# Side-chain changes in a minibinder for a bacterial pyridoxamine 5'-phosphate oxidase domain protein

The starting design was a helical minibinder of 75 residues that could not be placed with confidence on its target, a bacterial pyridoxamine 5'-phosphate oxidase N-terminal domain-containing protein.

Target sequence: MTLDPQVDHRLRTEQNLWLATVRPNGTPHLVAIWFVWVAEKIYLCTGGDSVKVRNLTQNPQVSLALEDGTRPIVIEGLARPIDHPPAAVVDEFQRKYAWNIAGDDTYTQVIEIEPKRIRA

Starting binder sequence: SYEEEVDSLIKQVDALQKRLGKRVSKKTRNRIKALKRMFKAVKAALKAAETEEDKQEAVEHKNMLRKQLLKLQKQ

Structure prediction before any mutation:
């Protein structure tokens, strides 16, 4: 399905994303995080023992929002940990944030999020 | 405290922004502005944390942002 070019552009350029995950007891968890948009999926890189990773491992349903509530983009999707991010994902983190995630000893878990619905 | 550390980091972002000004690309200036907003979000998360796990999540985020600030400060 073809994505609105304005939405694609904002996902490539805007720096910060809010990520909502569901705790084991059903309560929400919300954090700000950096992200990249590659091949119509969202990728995050974070600590492998973090609350967000434990939440999404147990319940893969996530909600995401860009920062600007006056121009909202909300994404609902399914998240999963992956071990070997595509080279394009590594390259996009380097382009967008000057961050070599492949060489990072601390933030070693990449999360792949497949959007199921994008509301703009 | 962690909140005091974040306040210090925000001051460092402000100093970096002033030092670099327009000598860097628009992309870099936007990165610096976004970094400041993220430090403010971390401070709010530290204030709102009710569990040690939530607190450690915010600390992890603070540390990641600090690494990015260090990279920008070297430019």
């Amino acid at each position: 399905m073809t994505l609105d070019p304005q939405v694609d552009h904002r996902l490539r350029t805007e720096q910060n994303l809010w990520l909502a995950t569901v705790r084991p007891n059903g309560t929400p968890h919300l954090v700000a995080i950096w992200f990249v948009w590659v091949a119509e999926k969202i990728y995050l890189c974070t600590g492998g023992d973090s609350v967000k990773v434990r939440n999404l491992t147990q319940n893969p349903q996530v909600s995401l929002a860009l920062e600007d509530g006056t121009r909202p983009i909300v994404i609902e999707g399914l998240a999963r940990p992956i071990d070997h991010p595509p080279a394009a994902v590594v390259d996009e983190f380097q382009r967008k944030y000057a961050w070599n995630i492949a060489g990072d000893d601390t933030y070693t878990q990449v999360i792949e999020i497949e959007p199921k619905r994008i509301r703009a | 405290s962690y909140e005091e550390e974040v306040d210090s980091l925000i001051k460092q972002v402000d100093a970096l922004q002033k030092r670099l000004g327009k000598r860097v690309s628009k992309k870099t200036r936007n990165r610096i502005k976004a970094l400041k907003r993220m430090f403010k979000a971390v401070k709010a998360a530290l204030k709102a944390a009710e569990t040690e796990e939530d607190k450690q999540e915010a600390v992890e985020h603070k540390n990641m942002l600090r690494k990015q600030l260090l990279k920008l400060q070297k430019q």

All structures and effects on binding described here were predicted by computer, not measured at the bench. Each candidate made one change to the incumbent, the best binder design up to that point.

## 1. p.His61Glu

The first change replaced His61 in binder helix 3, whose partners were unknown given the uncertain starting pose. It was computed to be strongly favorable, and the candidate became the incumbent. Glu61 formed a salt bridge with target Lys52, a charge pairing that may have helped settle the binder in one orientation.

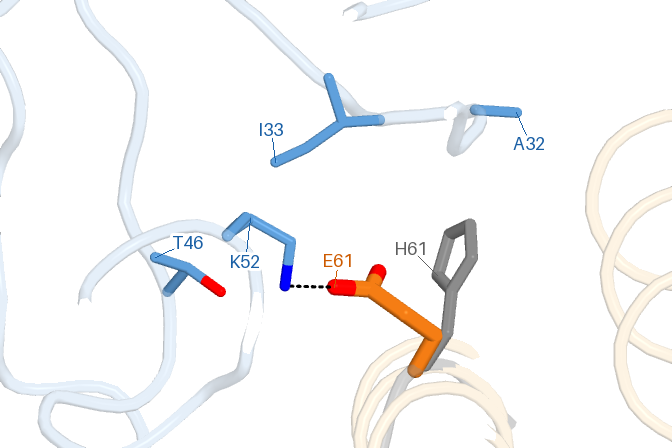
p.His61Glu with target Ala32, Ile33, Thr46 and Lys52, showing the old side chain in gray, the new one in orange and target residues in blue. Throughout, dashed lines are the polar contacts of just the one model drawn; only those that persist from model to model count as bonds in the text.

## 2. p.Gln68Arg

Binder Gln68, in helix 3, rested against target Trp34. Arginine here was computed to be unfavorable, so glutamine stayed. Arg68 touched both Trp34 and Trp99 of the target, so the contacts alone did not explain the setback. Adding positive charge beside the binder's own Lys67 and Lys71 may have carried a cost.

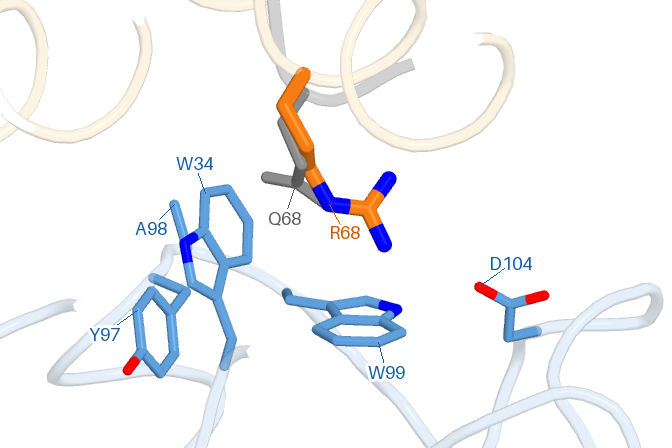
p.Gln68Arg with target Trp34, Tyr97, Ala98, Trp99 and Asp104.

## 3. p.Lys27Gln

In binder helix 2, Lys27 lay near target Arg95, another positive side chain. The change to glutamine was computed to be favorable and was carried forward. Gln27 only grazed Arg95, while binder Arg31 gained packing against target Tyr97 and a hydrogen bond to its backbone. Relief of charge repulsion was a likely reason for the gain.

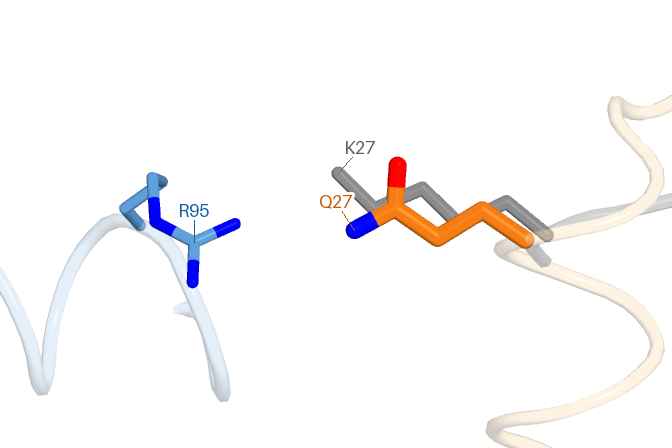
p.Lys27Gln with target Arg95.

## 4. p.Glu60Trp

Tryptophan replaced Glu60 of binder helix 3, whose backbone was hydrogen bonded to target Tyr107. The computed effect was strongly unfavorable, and the incumbent stood. Trp60 kept that bond and pressed against target Asp49, Ser50 and Tyr107, but binder Glu57 lost its hydrogen bond to the backbone of target Lys52. The bulky ring may have disturbed this neighboring polar site.

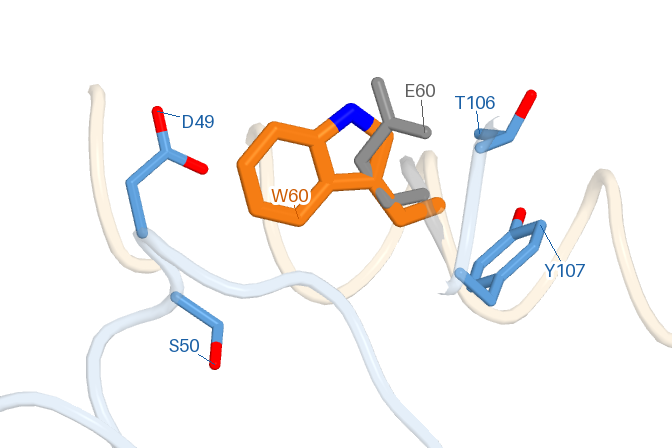
p.Glu60Trp with target Asp49, Ser50, Thr106 and Tyr107.

## 5. p.Gln68Val

Binder Gln68, still against target Trp34, was changed to valine. Computed to be strongly unfavorable, the candidate was dropped. Val68 still met Trp34, but binder Arg31 and Lys71 lost their hydrogen bonds to the target backbone at Tyr97 and Ala98, respectively. Arg31 bonded instead to the backbone of target Arg95 and Lys96. Short, beta-branched valine suits helices poorly and perhaps shifted the local fit.

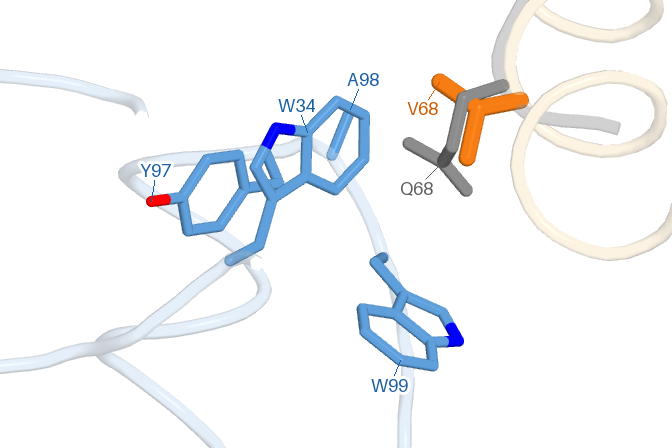
p.Gln68Val with target Trp34, Tyr97, Ala98 and Trp99.

## 6. p.Arg37Lys

Arg37, in binder helix 2, both packed against target Glu67 and formed a salt bridge with it. Lysine was computed to be unfavorable and was not adopted. Lys37 preserved the salt bridge but lost the packing, suggesting that arginine's broad, flat end supplied something that charge alone did not.

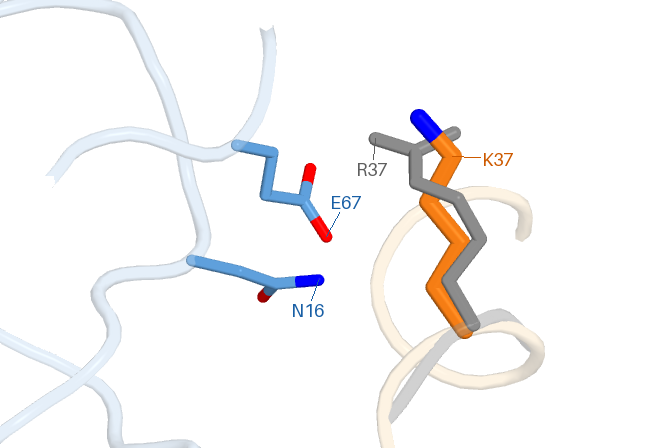
p.Arg37Lys with target Asn16 and Glu67.

## 7. p.Met64Phe

Met64 of binder helix 3 sat among target Trp34, Trp99 and Tyr107, its backbone hydrogen bonded to the last. Phenylalanine was computed to be favorable, giving a new incumbent. Phe64 packed against the same aromatic loop residues, which a rigid ring probably fitted better than flexible methionine. Its backbone bond was gone, but binder Glu61 now bonded to Tyr107 through both backbone and side chain. Binder Leu35 loosened its contact with target Trp34.

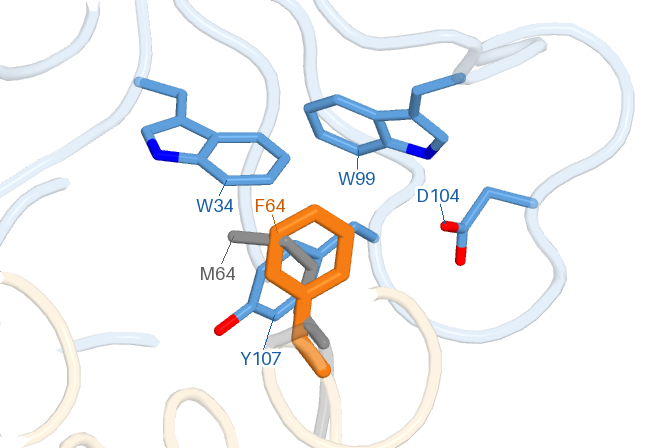
p.Met64Phe with target Trp34, Trp99, Asp104 and Tyr107.

## 8. p.Phe64Ala

Binder Phe64, lying against target Trp34, Trp99 and Tyr107, became alanine. This was computed to be strongly unfavorable, and phenylalanine was retained. Ala64 reached only Tyr107, probably leaving a gap beside the tryptophans. Binder Arg31 and Glu57 also lost packing against target Gln15 and Lys52, respectively, and a new salt bridge from binder Glu53 to target Arg54 did not compensate.

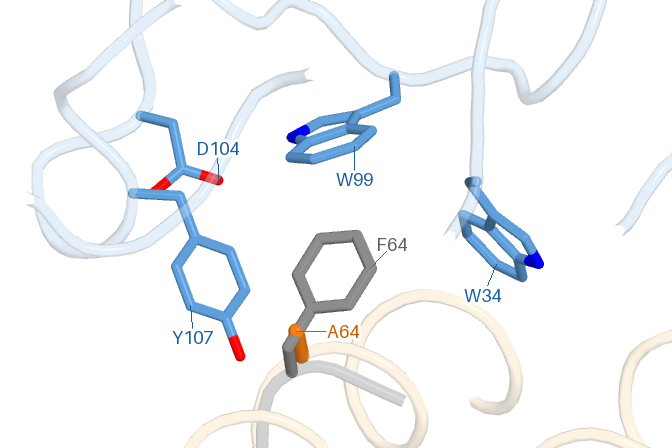
p.Phe64Ala with target Trp34, Trp99, Asp104 and Tyr107.

## 9. p.Arg31Tyr

Arg31 of binder helix 2 touched target Gln15 and lay near the like charge of target Arg95. Tyrosine was computed to be about neutral, leaving the incumbent in place. Tyr31 packed against target Gln15, Trp34 and Tyr97 and hydrogen bonded to the Tyr97 backbone. Binder Leu35 and Glu57 gained packing against target Trp34 and His29, respectively. Why these additions brought no predicted benefit was unclear.

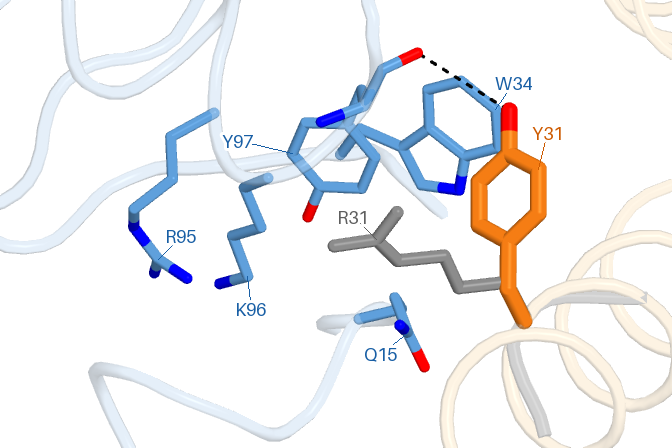
p.Arg31Tyr with target Gln15, Trp34, Arg95, Lys96 and Tyr97.

## 10. p.Glu57Arg

Glu57 of binder helix 3 nestled against target Ser50, Val51 and Lys52. It hydrogen bonded to target His29 and the backbone of Val51 and Lys52, and formed a salt bridge with Lys52. Arginine was computed to be strongly unfavorable and was rejected. The binder could no longer be placed reliably, plausibly because a long, positive side chain had been aimed at a site suited to a carboxylate.

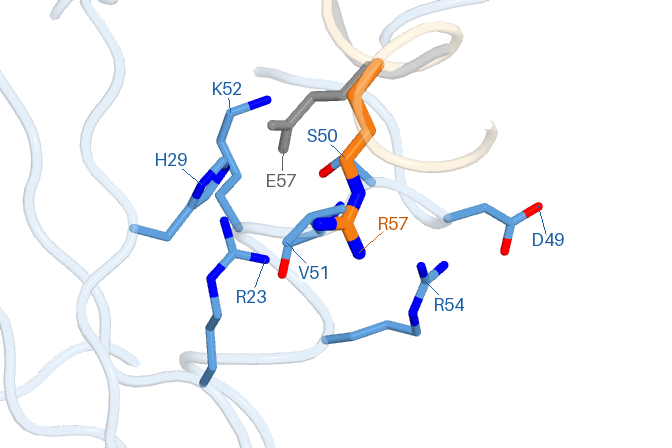
p.Glu57Arg overlaid on the incumbent's pose, with target Arg23, His29, Ser50, Val51, Lys52 and Arg54.

## 11. p.Lys67Trp

Binder Lys67, in helix 3, made only glancing contact with target Asp104 and Thr106. With tryptophan there, the computed result was strongly unfavorable, so lysine remained. No trustworthy pose emerged to explain it. The ring may have been too bulky, or lysine may have offered a longer-range attraction to Asp104.

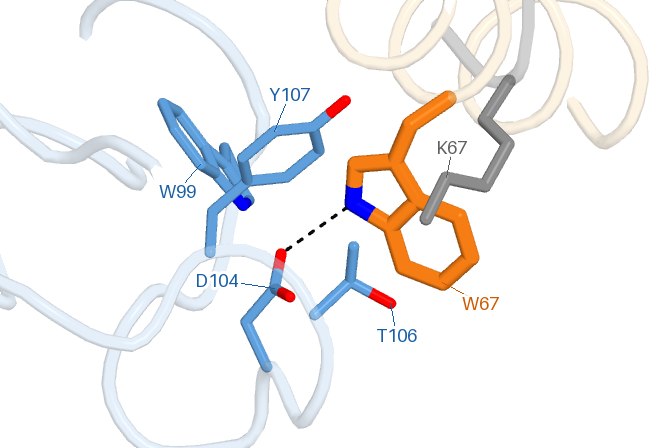
p.Lys67Trp with target Trp99, Asp104, Thr106 and Tyr107.

## 12. p.Glu57Tyr

Tyrosine took the place of binder Glu57, the partner of target His29 and Ser50 to Lys52. The change was computed to be strongly unfavorable and was discarded. Tyr57 packed against target His29, Val31, Ser50 and Lys52 and hydrogen bonded to Lys52, but lacked glutamate's salt bridge and bonds to His29 and the backbone, probably the main cost. The binder also lost its Glu61 bonds to target Tyr107 and its Arg31 contact with target Gln15.

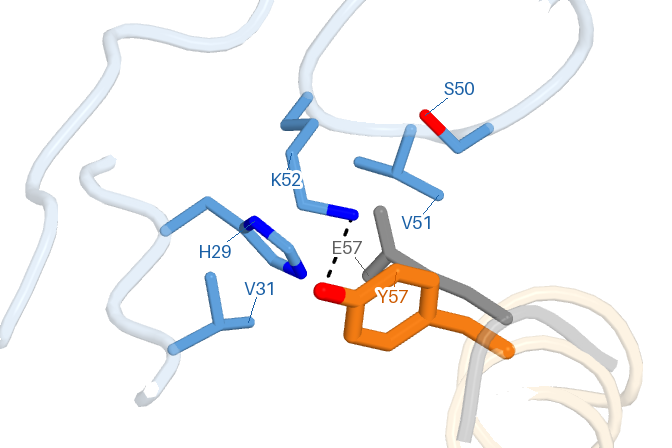
p.Glu57Tyr with target His29, Val31, Ser50, Val51 and Lys52.

## 13. p.Arg37Tyr

Binder Arg37, packed and salt bridged to target Glu67, became tyrosine. The computed effect was roughly neutral, and the incumbent was kept. Tyr37 lay against target Asn16, Trp18 and Glu67 and hydrogen bonded to Trp18. Among other shifts along helix 2, the backbone of binder Ala34 lost its bond to target Asn16. Broader packing may have offset the missing salt bridge, consistent with the lysine result.

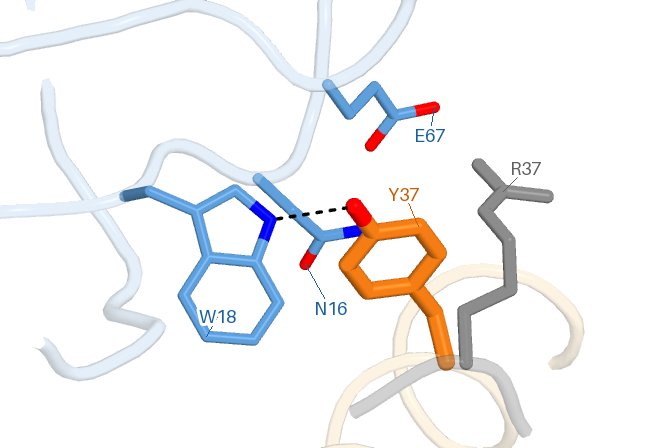
p.Arg37Tyr with target Asn16, Trp18 and Glu67.

## 14. p.Glu57Lys

This candidate put lysine in place of binder Glu57, which bonded to target His29, Val51 and Lys52. It was computed to be strongly unfavorable and went no further. As with arginine, the binder's placement became uncertain. Lysine cannot accept glutamate's hydrogen bonds and would be expected to repel target Lys52.

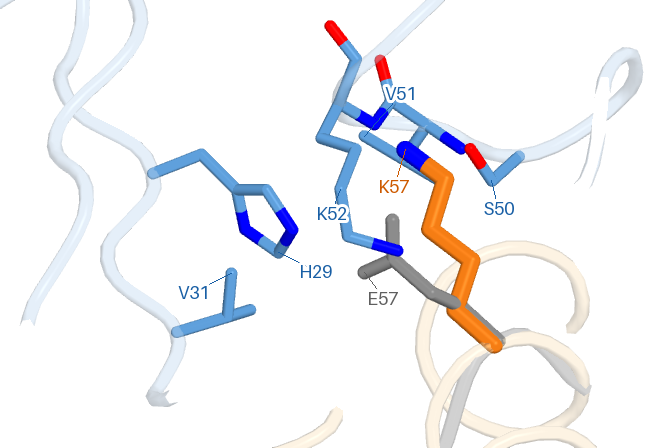
p.Glu57Lys overlaid on the incumbent's pose, with target His29, Val31, Ser50, Val51 and Lys52.

## 15. p.Gln68Tyr

Binder Gln68, next to target Trp34, was exchanged for tyrosine. Computed to be essentially neutral, the change was not taken up. Tyr68 packed against target Trp34 and Tyr97 and hydrogen bonded to the Tyr97 backbone. Binder Gln27 gained a bond to the backbone of target Arg95, while binder Arg31 left target Gln15. Set beside arginine and valine, this suggested a preference for uncharged side chains with some reach.

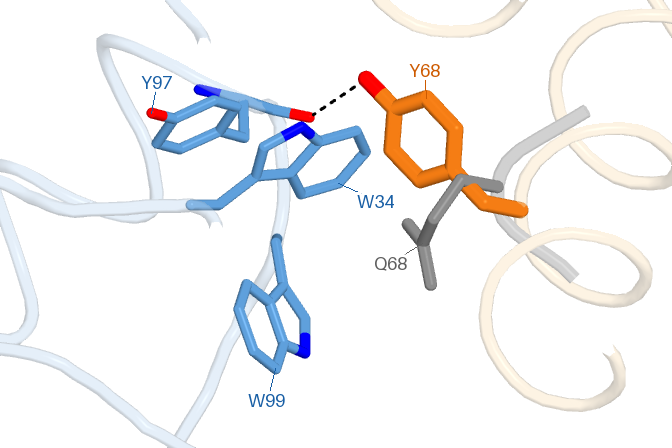
p.Gln68Tyr with target Trp34, Tyr97 and Trp99.

## 16. p.Glu57Asn

Asparagine replaced binder Glu57 at its site against target His29 and Ser50 to Lys52. The outcome was computed to be strongly unfavorable, so glutamate stayed. Asn57 held only target Val51, by packing and a hydrogen bond to its backbone. Binder Glu61 left target Tyr107 for a salt bridge with Lys52, and binder Glu53 paired with target Arg54. These neighbors apparently could not stand in for glutamate's length and charge at position 57.

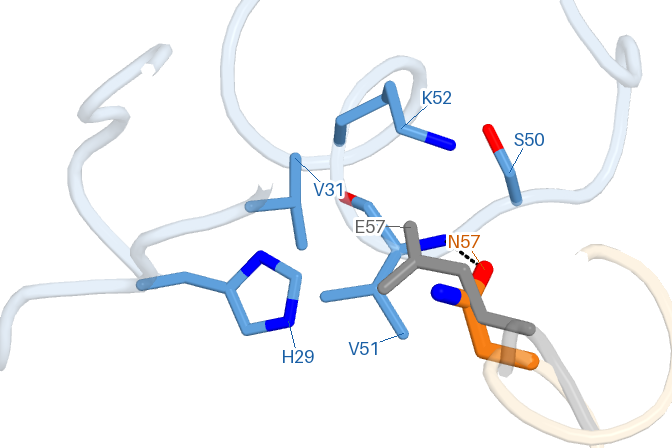
p.Glu57Asn with target His29, Val31, Ser50, Val51 and Lys52.

## 17. p.Leu35Met

Leu35 in binder helix 2 just brushed target Trp34. Methionine was computed to make little difference, and the incumbent held. Met35 packed against Trp34, while binder Lys71 lost its hydrogen bond to the backbone of target Ala98. The gain and loss may have canceled.

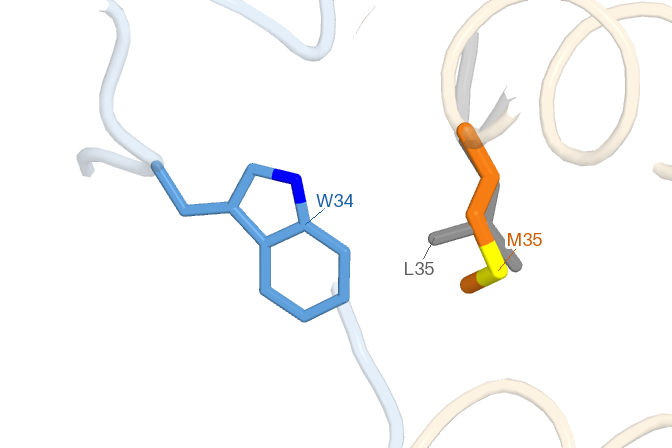
p.Leu35Met with target Trp34.

## 18. p.Glu61His

Binder Glu61, hydrogen bonded to target Tyr107 through backbone and side chain, was returned to histidine. The reversal was computed to be about neutral, and glutamate was retained. His61 kept only the backbone bond, and binder Arg31 and Lys71 lost their contacts with target Gln15 and Ala98, respectively. Glutamate's early benefit thus seemed to depend on context: with Gln27 and Phe64 present, and Glu57 pairing with target Lys52, the pose may no longer have needed it.

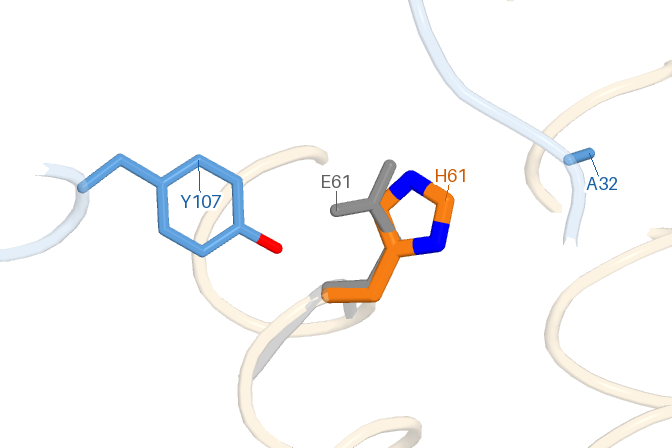
p.Glu61His with target Ala32 and Tyr107.

## The final design

The best design was candidate 7, which combined p.His61Glu, p.Lys27Gln and p.Met64Phe. Together these changes were computed to be strongly favorable relative to the start, and the interface was predicted with confidence.

Final binder sequence: SYEEEVDSLIKQVDALQKRLGKRVSKQTRNRIKALKRMFKAVKAALKAAETEEDKQEAVEEKNFLRKQLLKLQKQ

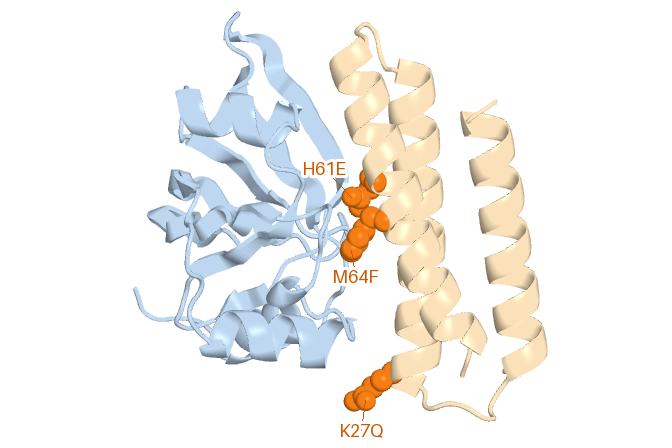
The whole final complex, with the target in pale blue, the binder in pale orange and side chains that differ from the start as orange spheres.

## What the predictions favored against this target

The predictions favored two anchors on binder helix 3. One was glutamate at 57, meeting target His29, the Val51 and Lys52 backbone, and the Lys52 charge. Positive, aromatic and shorter neutral replacements were all computed to be strongly unfavorable. The other was a large hydrophobic residue at 64 among target Trp34, Trp99 and Tyr107, with phenylalanine ahead of methionine and far ahead of alanine.

Around these, the modeled binder did best with a broad side chain at 37 (arginine or tyrosine), glutamine or tyrosine at 68, and neutral glutamine at 27 near target Arg95. Glutamate at 61 helped greatly at first but was later replaceable. Binder Met38 and Leu65 against target Trp34, and binder Asp54 paired with target Arg23, also lined the interface but were never varied.

The predictions argued against lysine at binder positions 27 and 37, tryptophan at 60 or 67, and valine or arginine at 68. Extra contacts from positions 31 and 35 brought no clear computed gain, so preserving the anchors appeared to matter more than enlarging the interface.